# Fitting a minibinder to a Gualtarvirus LysM protein

A proline, set in a loop between a tyrosine and a methionine, is the landmark of this site on the LysM domain-containing protein from Gualtarvirus. All structures and effects on binding described here come from calculation, and none has been tested by experiment.

Target sequence: MKILLTDVILNTTIMVESNFIISAMSTDSGTAIRYHTGDDNSATTVVAEPIHYITNACNHEFRVYYVKPGDTLSEIAQVLGVSMSHLIKSNPNIVNPDRIYPMQVLKY

Starting binder, 82 residues: MKERYEDYSERERARTLARFADQILDIGSFSGDEVEREVRRRLREYARGELDFDEVVDELWDMFEELKEEHPNYTLFRGPPR

In silico complex, binder last:
């Protein structure tokens, strides 16, 4: 889904695919966003729209958990209050549930 | 006693450090250039053998946690870059 944003750095309207938005943060000057520009490149800008406008347009993502050094998948499931099967189903890139890596990002 | 990551291949070690760098630099992209310099410094210390893998992982994790505390409204919308 394409969304129209008001880029306050370039003072122009930009169009960004919602699936290309990586992350965002509210600032005093607007909402800072980081987004994919293609070919494994990304860019950062500030837009006038508030962060909840961005989250509403893009928030088909569930919550994320960052694997800590020493975490196991079963411990993470317990901490998050979800089943192991739900956690595995939500993260199809996990090949071996016994081999997860520090800073790996899990959706739940 | 065995180190926590003794059974990691070189490829697994490299991918782990790349993952840390990607995530730290993502949140740090809202904080200016100092974060990139600090990540690069630790990676150089690892490459020189001044830090072992376990140590550099813990130091990068501590950096990440500090950045998350500094940016409590930071929101990740997509999963990992790869």
């Amino acid at each position: 889904m394409k969304i129209l944003l008001t880029d306050v750095i370039l003072n122009t309207t930009i169009m960004v695919e919602s699936n290309f938005i990586i992350s965002a943060m509210s600032t005093d000057s607007g909402t800072a966003i980081r987004y994919h520009t293609g070919d494994d490149n990304s860019a950062t800008t500030v837009v006038a729209e508030p962060i909840h406008y961005i989250t509403n347009a893009c928030n088909h993502e569930f919550r994320v958990y960052y694997v800590k050094p020493g975490d196991t998948l079963s411990e993470i499931a317990q901490v998050l209050g979800v089943s192991m099967s739900h956690l595995i189903k939500s993260n199809p890139n996990i090949v071996n549930p016994d081999r997860i890596y520090p800073m790996q990002v899990l959706k739940y | 006693m065995k180190e926590r990551y003794e059974d990691y291949s070189e490829r697994e070690r490299a991918r782990t450090l790349a993952r840390f760098a990607d995530q730290i630099l993502d949140i740090g992209s809202f904080s200016g250039d100092e974060v990139e310099r600090e990540v690069r410094r630790r990676l150089r210390e690892y490459a020189r053998g001044e830090l072992d893998f376990d140590e550099v992982v813990d130091e990068l994790w501590d950096m990440f946690e500090e950045l998350k505390e500094e940016h409590p409204n930071y929101t990740l919308f997509r999963g990992p870059p790869r």

That proline is target P102. Binder helices 1 and 3 gather around it and neighboring M103, while the binder's tail forms a short strand along target I22 to A24. Every substitution is in the binder, and each candidate is built on and compared with the best design so far.

## The end of helix 1 and the tail strand

The first candidate pairs F30V with E50D. Binder F30 lies against target A24, M25, A32, I33 and R34, while loop residue E50 has no lasting contact. The pair is predicted to be neutral and is not kept. V30 reaches only M25, but binder D22 gains a salt bridge to target R34 and binder Y74 meets M25, perhaps offsetting the lost ring.

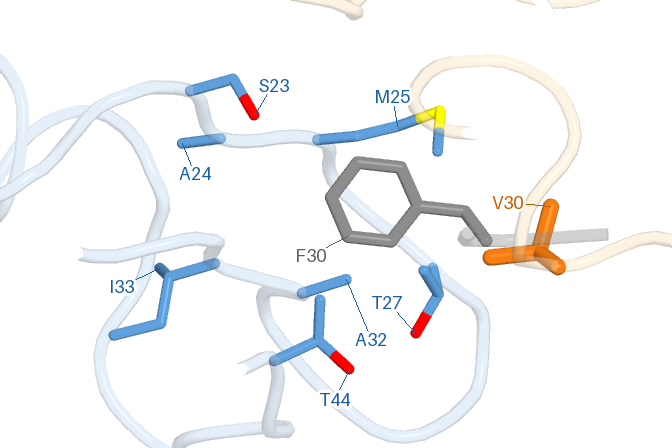
Close-up of F30V near target A24, M25, A32 and I33, with the old side chain gray, the new one orange and target residues blue. Here and below, any dashes link polar atoms that lie close in one sampled model; the text counts only contacts that most of the models share.

T75V alters a strand residue whose backbone hydrogen-bonds to target A24. Predicted binding is essentially unchanged, and the starting design stays. Valine keeps the bond, as expected of a similarly shaped, strand-friendly residue.

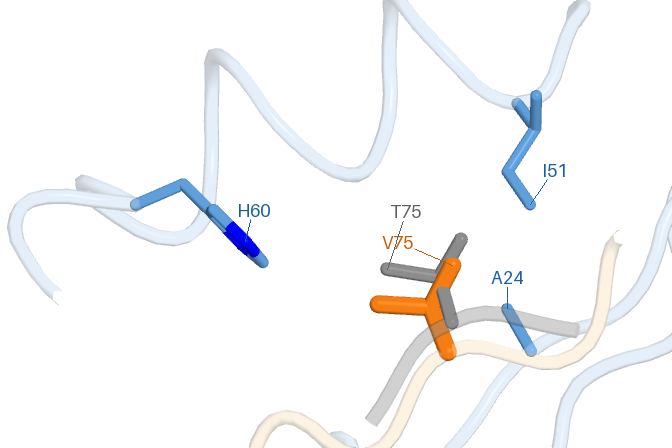
T75V beside target A24, I51 and H60.

F30V next comes with Y74V, replacing both the ring over target A32 and I33 and a tyrosine resting on target S23. The calculation strongly disfavors this candidate. V74 touches target M25, V30 loses steady contact, and binder D26 and R78 lose hydrogen bonds to target S23 and N19. Since F30V was tolerated earlier, Y74V or the removal of both rings is the likely cause.

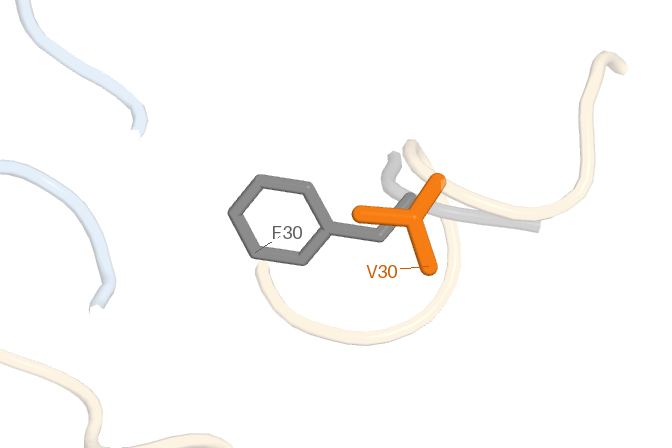
F30V, with the old binder overlaid on the new pose and no target residue near enough to draw.

D7N and L76F follow. Binder D7 holds target R99 by a salt bridge and a backbone hydrogen bond, and L76 touches target Y66 and V105. Predicted affinity barely moves, so neither is adopted. N7 keeps only the backbone bond, and F76 trades Y66 for target I22. The changes may be individually minor or may cancel.

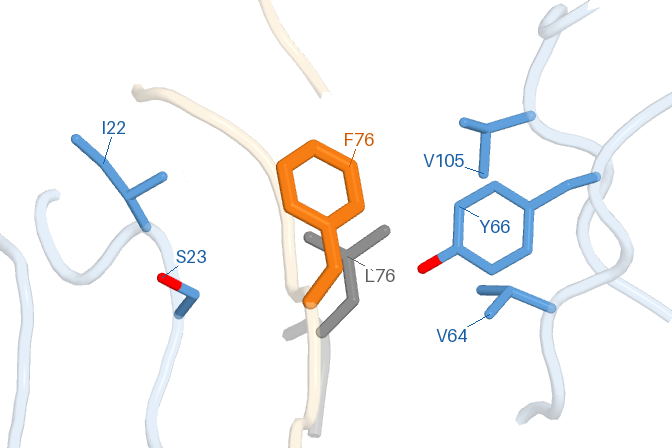
L76F among target I22, Y66 and V105.

T75V returns alongside F77I. Binder F77 contacts target I21 through A24, I54, T55 and C58, and pairs its backbone with I22. Predicted binding is stronger, and this becomes the best design so far. I77 keeps the pairing and sits against target S23, C58 and H60, while V75 now reaches target I51. Because T75V alone made no difference, the gain probably needs F77I, whose smaller, branched side chain may let the strand settle more snugly.

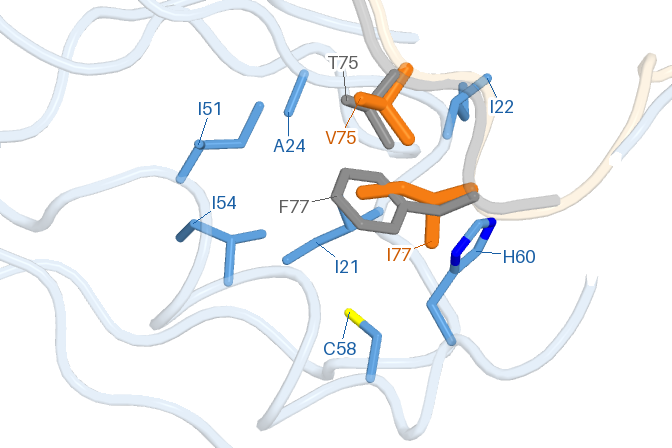
F77I and T75V with target I22, A24, I51, C58 and H60.

H71S shortens a loop residue that leans on target M25. The calculation shows no clear preference, and histidine stays. Serine only grazes M25, but binder Y74 picks up that contact, which may compensate.

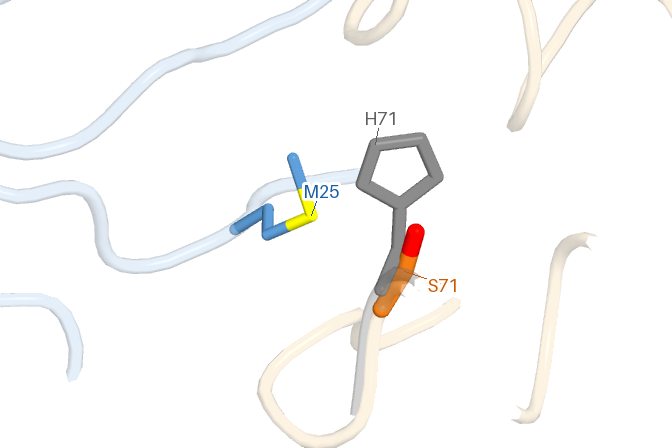
H71S next to target M25.

Another candidate combines I24L, at a helix 1 position with no steady target contact, and F30Y, at the ring covering target M25, A32, I33 and R34. The pair is predicted to improve binding, and both are carried forward. L24 still makes no regular contact. Y30 keeps most of the packing and adds hydrogen bonds to target S23 and the backbone of R34. A hydroxyl finding polar partners beside a nonpolar patch is a plausible explanation, though I24L may contribute.

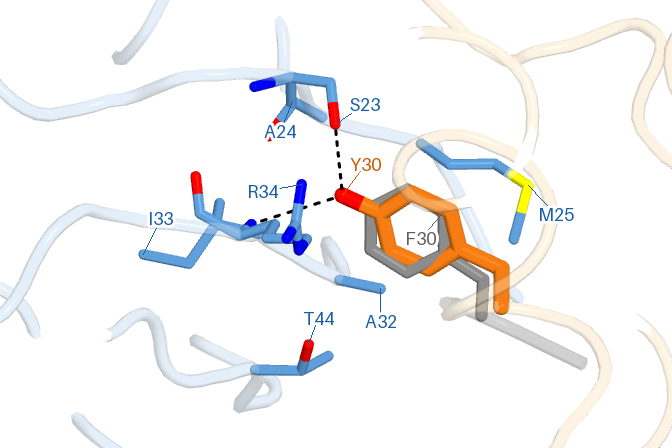
F30Y with target S23, M25, A32, I33 and R34.

## The terminal loops and the helical faces

R4S and P80L alter opposite ends of the binder, where R4 brushes target P69 and G70 and P80 rests on target V105. Their combined effect is predicted to be neutral, and they are set aside. S4 makes no lasting contact and L80 shifts to target I22, apparently exchanging one nonpolar contact for another.

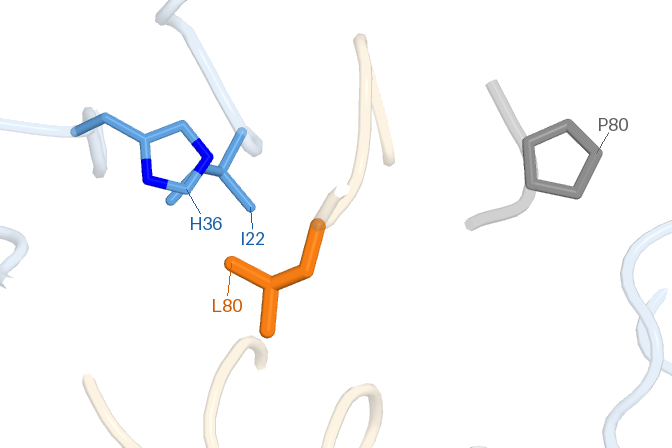
P80L near target I22 and H36, with the old binder overlaid on the new pose.

In helix 3, D58Q changes a residue that only skims target P69, and F64L replaces a ring lying on target Y66 and M103. Predicted affinity decreases. Q58 remains marginal, L64 keeps the same partners, and binder Q23 now touches Y66. Leucine may cover this surface less well, but the pair cannot establish that.

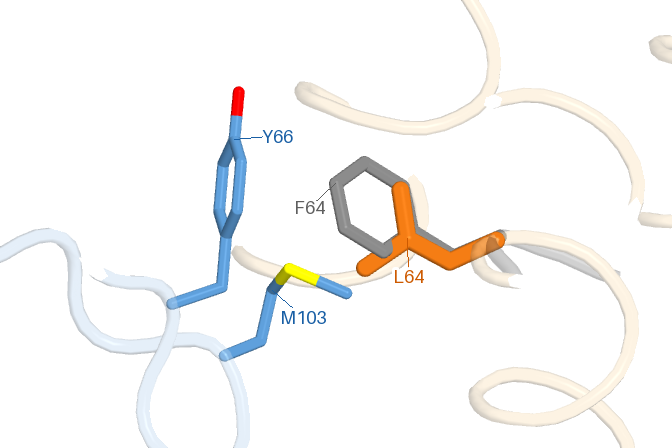
F64L against target Y66 and M103.

F20D and D26Y both fall in helix 1. Binder F20 covers target P102 and M103, while D26 hydrogen-bonds to target S23 and forms a salt bridge with target R34. Predicted binding is far weaker. No reliable pose emerges, so new contacts cannot be read. Putting a charge against nonpolar residues and removing a salt bridge could each be costly.

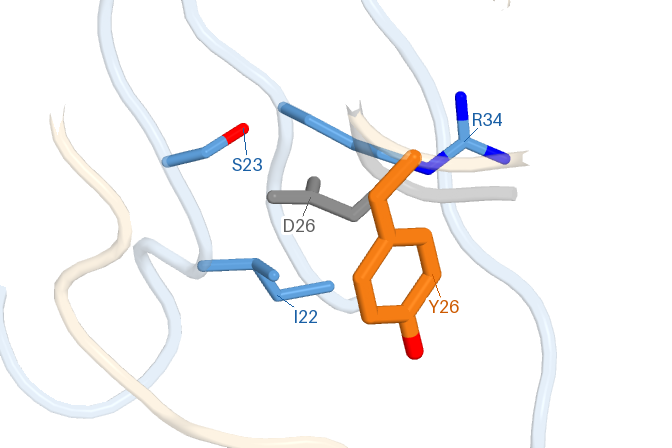
D26Y near target I22, S23 and R34.

G79P replaces a tail glycine that has no steady partner. It is predicted to be beneficial and joins the best design so far. The proline ring nestles against target F62, V105 and K107. It probably helps both by adding nonpolar contact and by stiffening a flexible backbone.

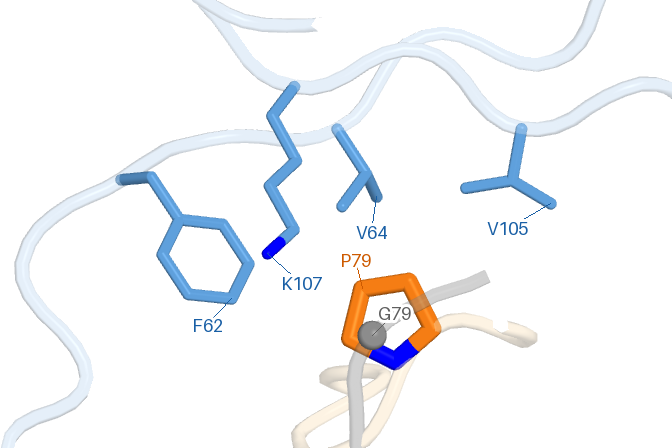
G79P with target F62, V64, V105 and K107.

## Around the target's P102 and M103

T16V swaps a hydroxyl for a methyl on a helix 1 residue touching target P102. The substitution is predicted to impair binding severely. The complex has no trustworthy pose, so contacts cannot explain why so small a change matters.

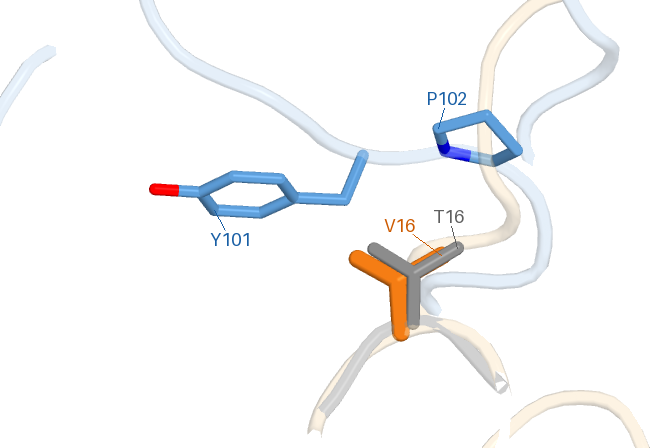
T16V near target Y101 and P102, with the variant overlaid on the earlier design's pose.

T16V is then combined with Y30F, which removes the hydroxyl directed toward target S23 and R34. This candidate is disfavored by the calculation, though less heavily. V16 touches target Y101 and P102, and F30 retains its packing without the hydrogen bonds. Both T16V candidates fall behind, but valine evidently can fit here, so the size of its penalty is uncertain and the cost of Y30F cannot be separated.

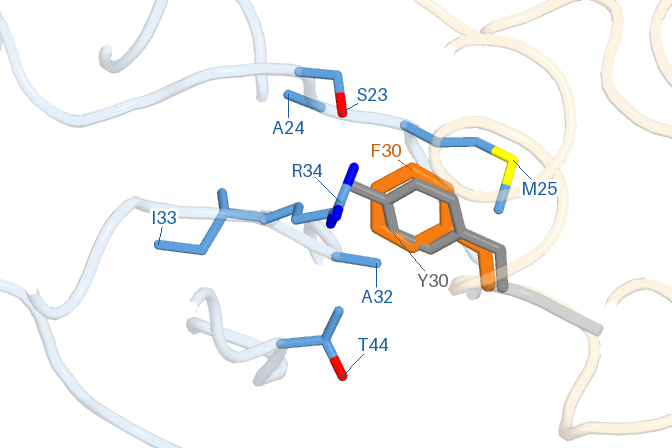
Y30F with target S23, M25, A32, I33 and R34.

R4H and R19I come next. Binder R4 scarcely meets target P69, whereas R19 stretches across target Y101, M103 and Q104. Predicted binding is weaker. H4 touches target G70, and I19 keeps only M103. Losing arginine's long reach is a reasonable suspect, although R4H is not cleared.

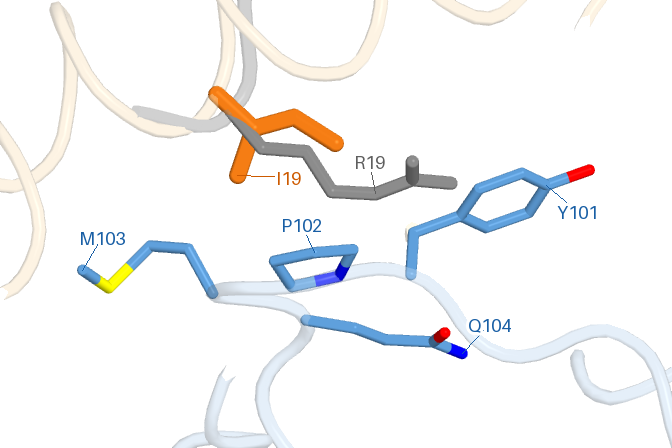
R19I beside target Y101, P102, M103 and Q104.

F64L is now tried alone, again replacing the ring on target Y66 and M103. It is predicted to be deleterious. Leucine touches both residues, so the contacts give little explanation, but a flat aromatic face may fit them better. This substitution could account for the earlier result with D58Q.

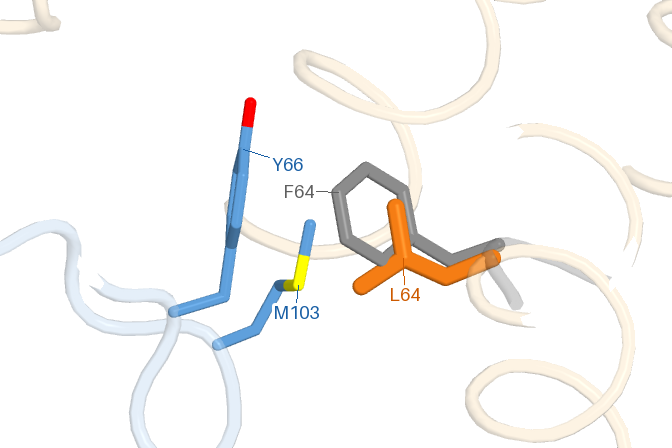
The single substitution F64L with target Y66 and M103.

V57D changes a helix 3 valine seated against target P69 and P102. Predicted affinity falls sharply. Aspartate hardly reaches P69, binder F20 loses P102, and binder D7 loses its backbone bond to target R99. A carboxylate is costly to bury against proline rings, and it seems to disturb the surrounding interface.

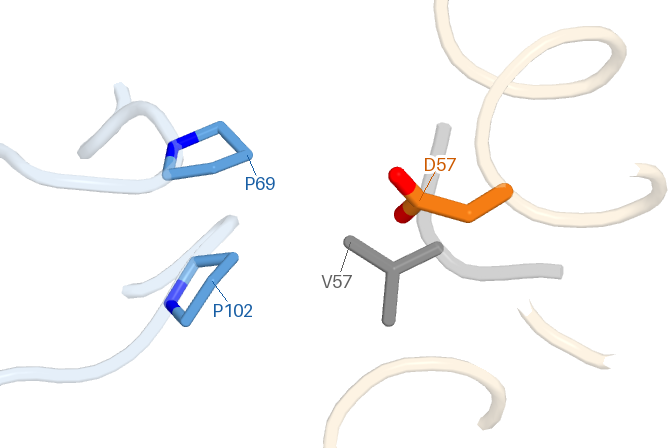
V57D with target P69 and P102.

Y5F and F20D replace two rings that touch target P102, with F20 also covering M103. The pair is predicted to impair binding. F5 contacts target P69 and P102, while D20 retains only M103. Both candidates containing F20D fare poorly, suggesting that this spot needs a nonpolar side chain, although neither tests it alone.

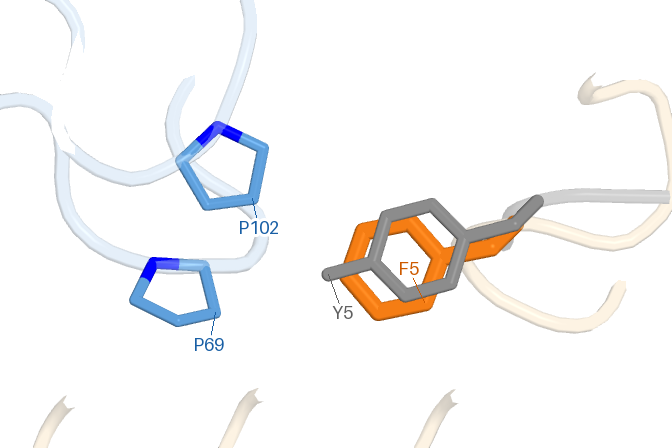
Y5F near target P69 and P102.

D7S removes the charge paired with target R99, and F64Y adds a hydroxyl to the ring on target Y66 and M103. The calculation disfavors the combination. S7 hydrogen-bonds to R99 without a salt bridge, and Y64 keeps its partners but gains no hydrogen bond to the target. Since D7N was tolerated alongside L76F, an unsatisfied hydroxyl on Y64 is a plausible but unproven cause.

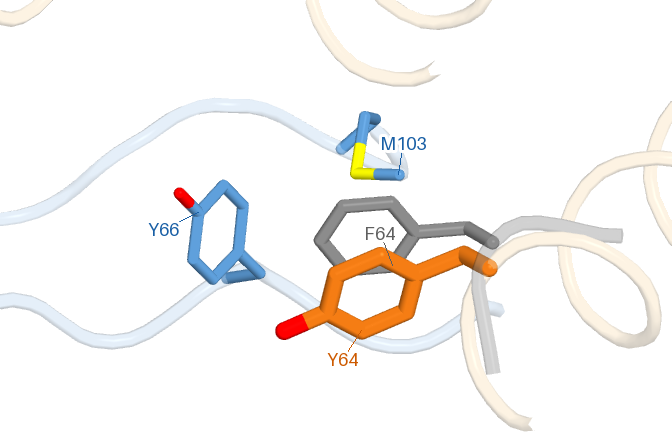
F64Y against target Y66 and M103.

## The whole interface

The best design overall carries I24L, F30Y, T75V, F77I and G79P. Its modelled interface is confident, and its predicted binding is much stronger than that of the starting design.

Final sequence: MKERYEDYSERERARTLARFADQLLDIGSYSGDEVEREVRRRLREYARGELDFDEVVDELWDMFEELKEEHPNYVLIRPPPR

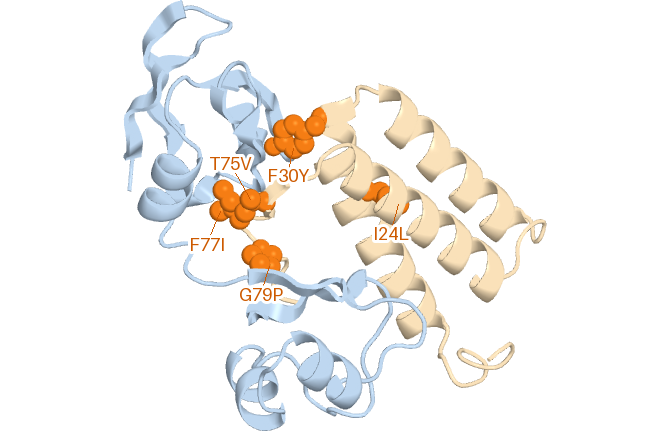
The final complex, with the target pale blue, the binder pale orange and side chains that differ from the start shown as orange spheres.

The predictions favor nonpolar cover over target P69, P102, M103 and Y66. Binder V57 and F64 have the clearest support, F20 probably matters, and W61 spans the patch but is never varied. At the rim, they favor keeping T16 and probably the long R19, while binder D7 and E12 pair with target R99.

Along the target's I22 to A24 stretch, the predictions favor backbone pairing with branched nonpolar residues at binder positions 75 and 77, followed by a proline at 79 against target F62 and V105. Nearby, the favored design has tyrosines at binder positions 30 and 74, with the Y30 hydroxyl bonded to the target, and an acidic D26 facing target R34. Binder positions 4, 71 and 80 appear more forgiving.

Above all, the calculations argue against placing a charge against the target's prolines, shrinking F64 to leucine, or removing the rings at binder positions 30 and 74 together.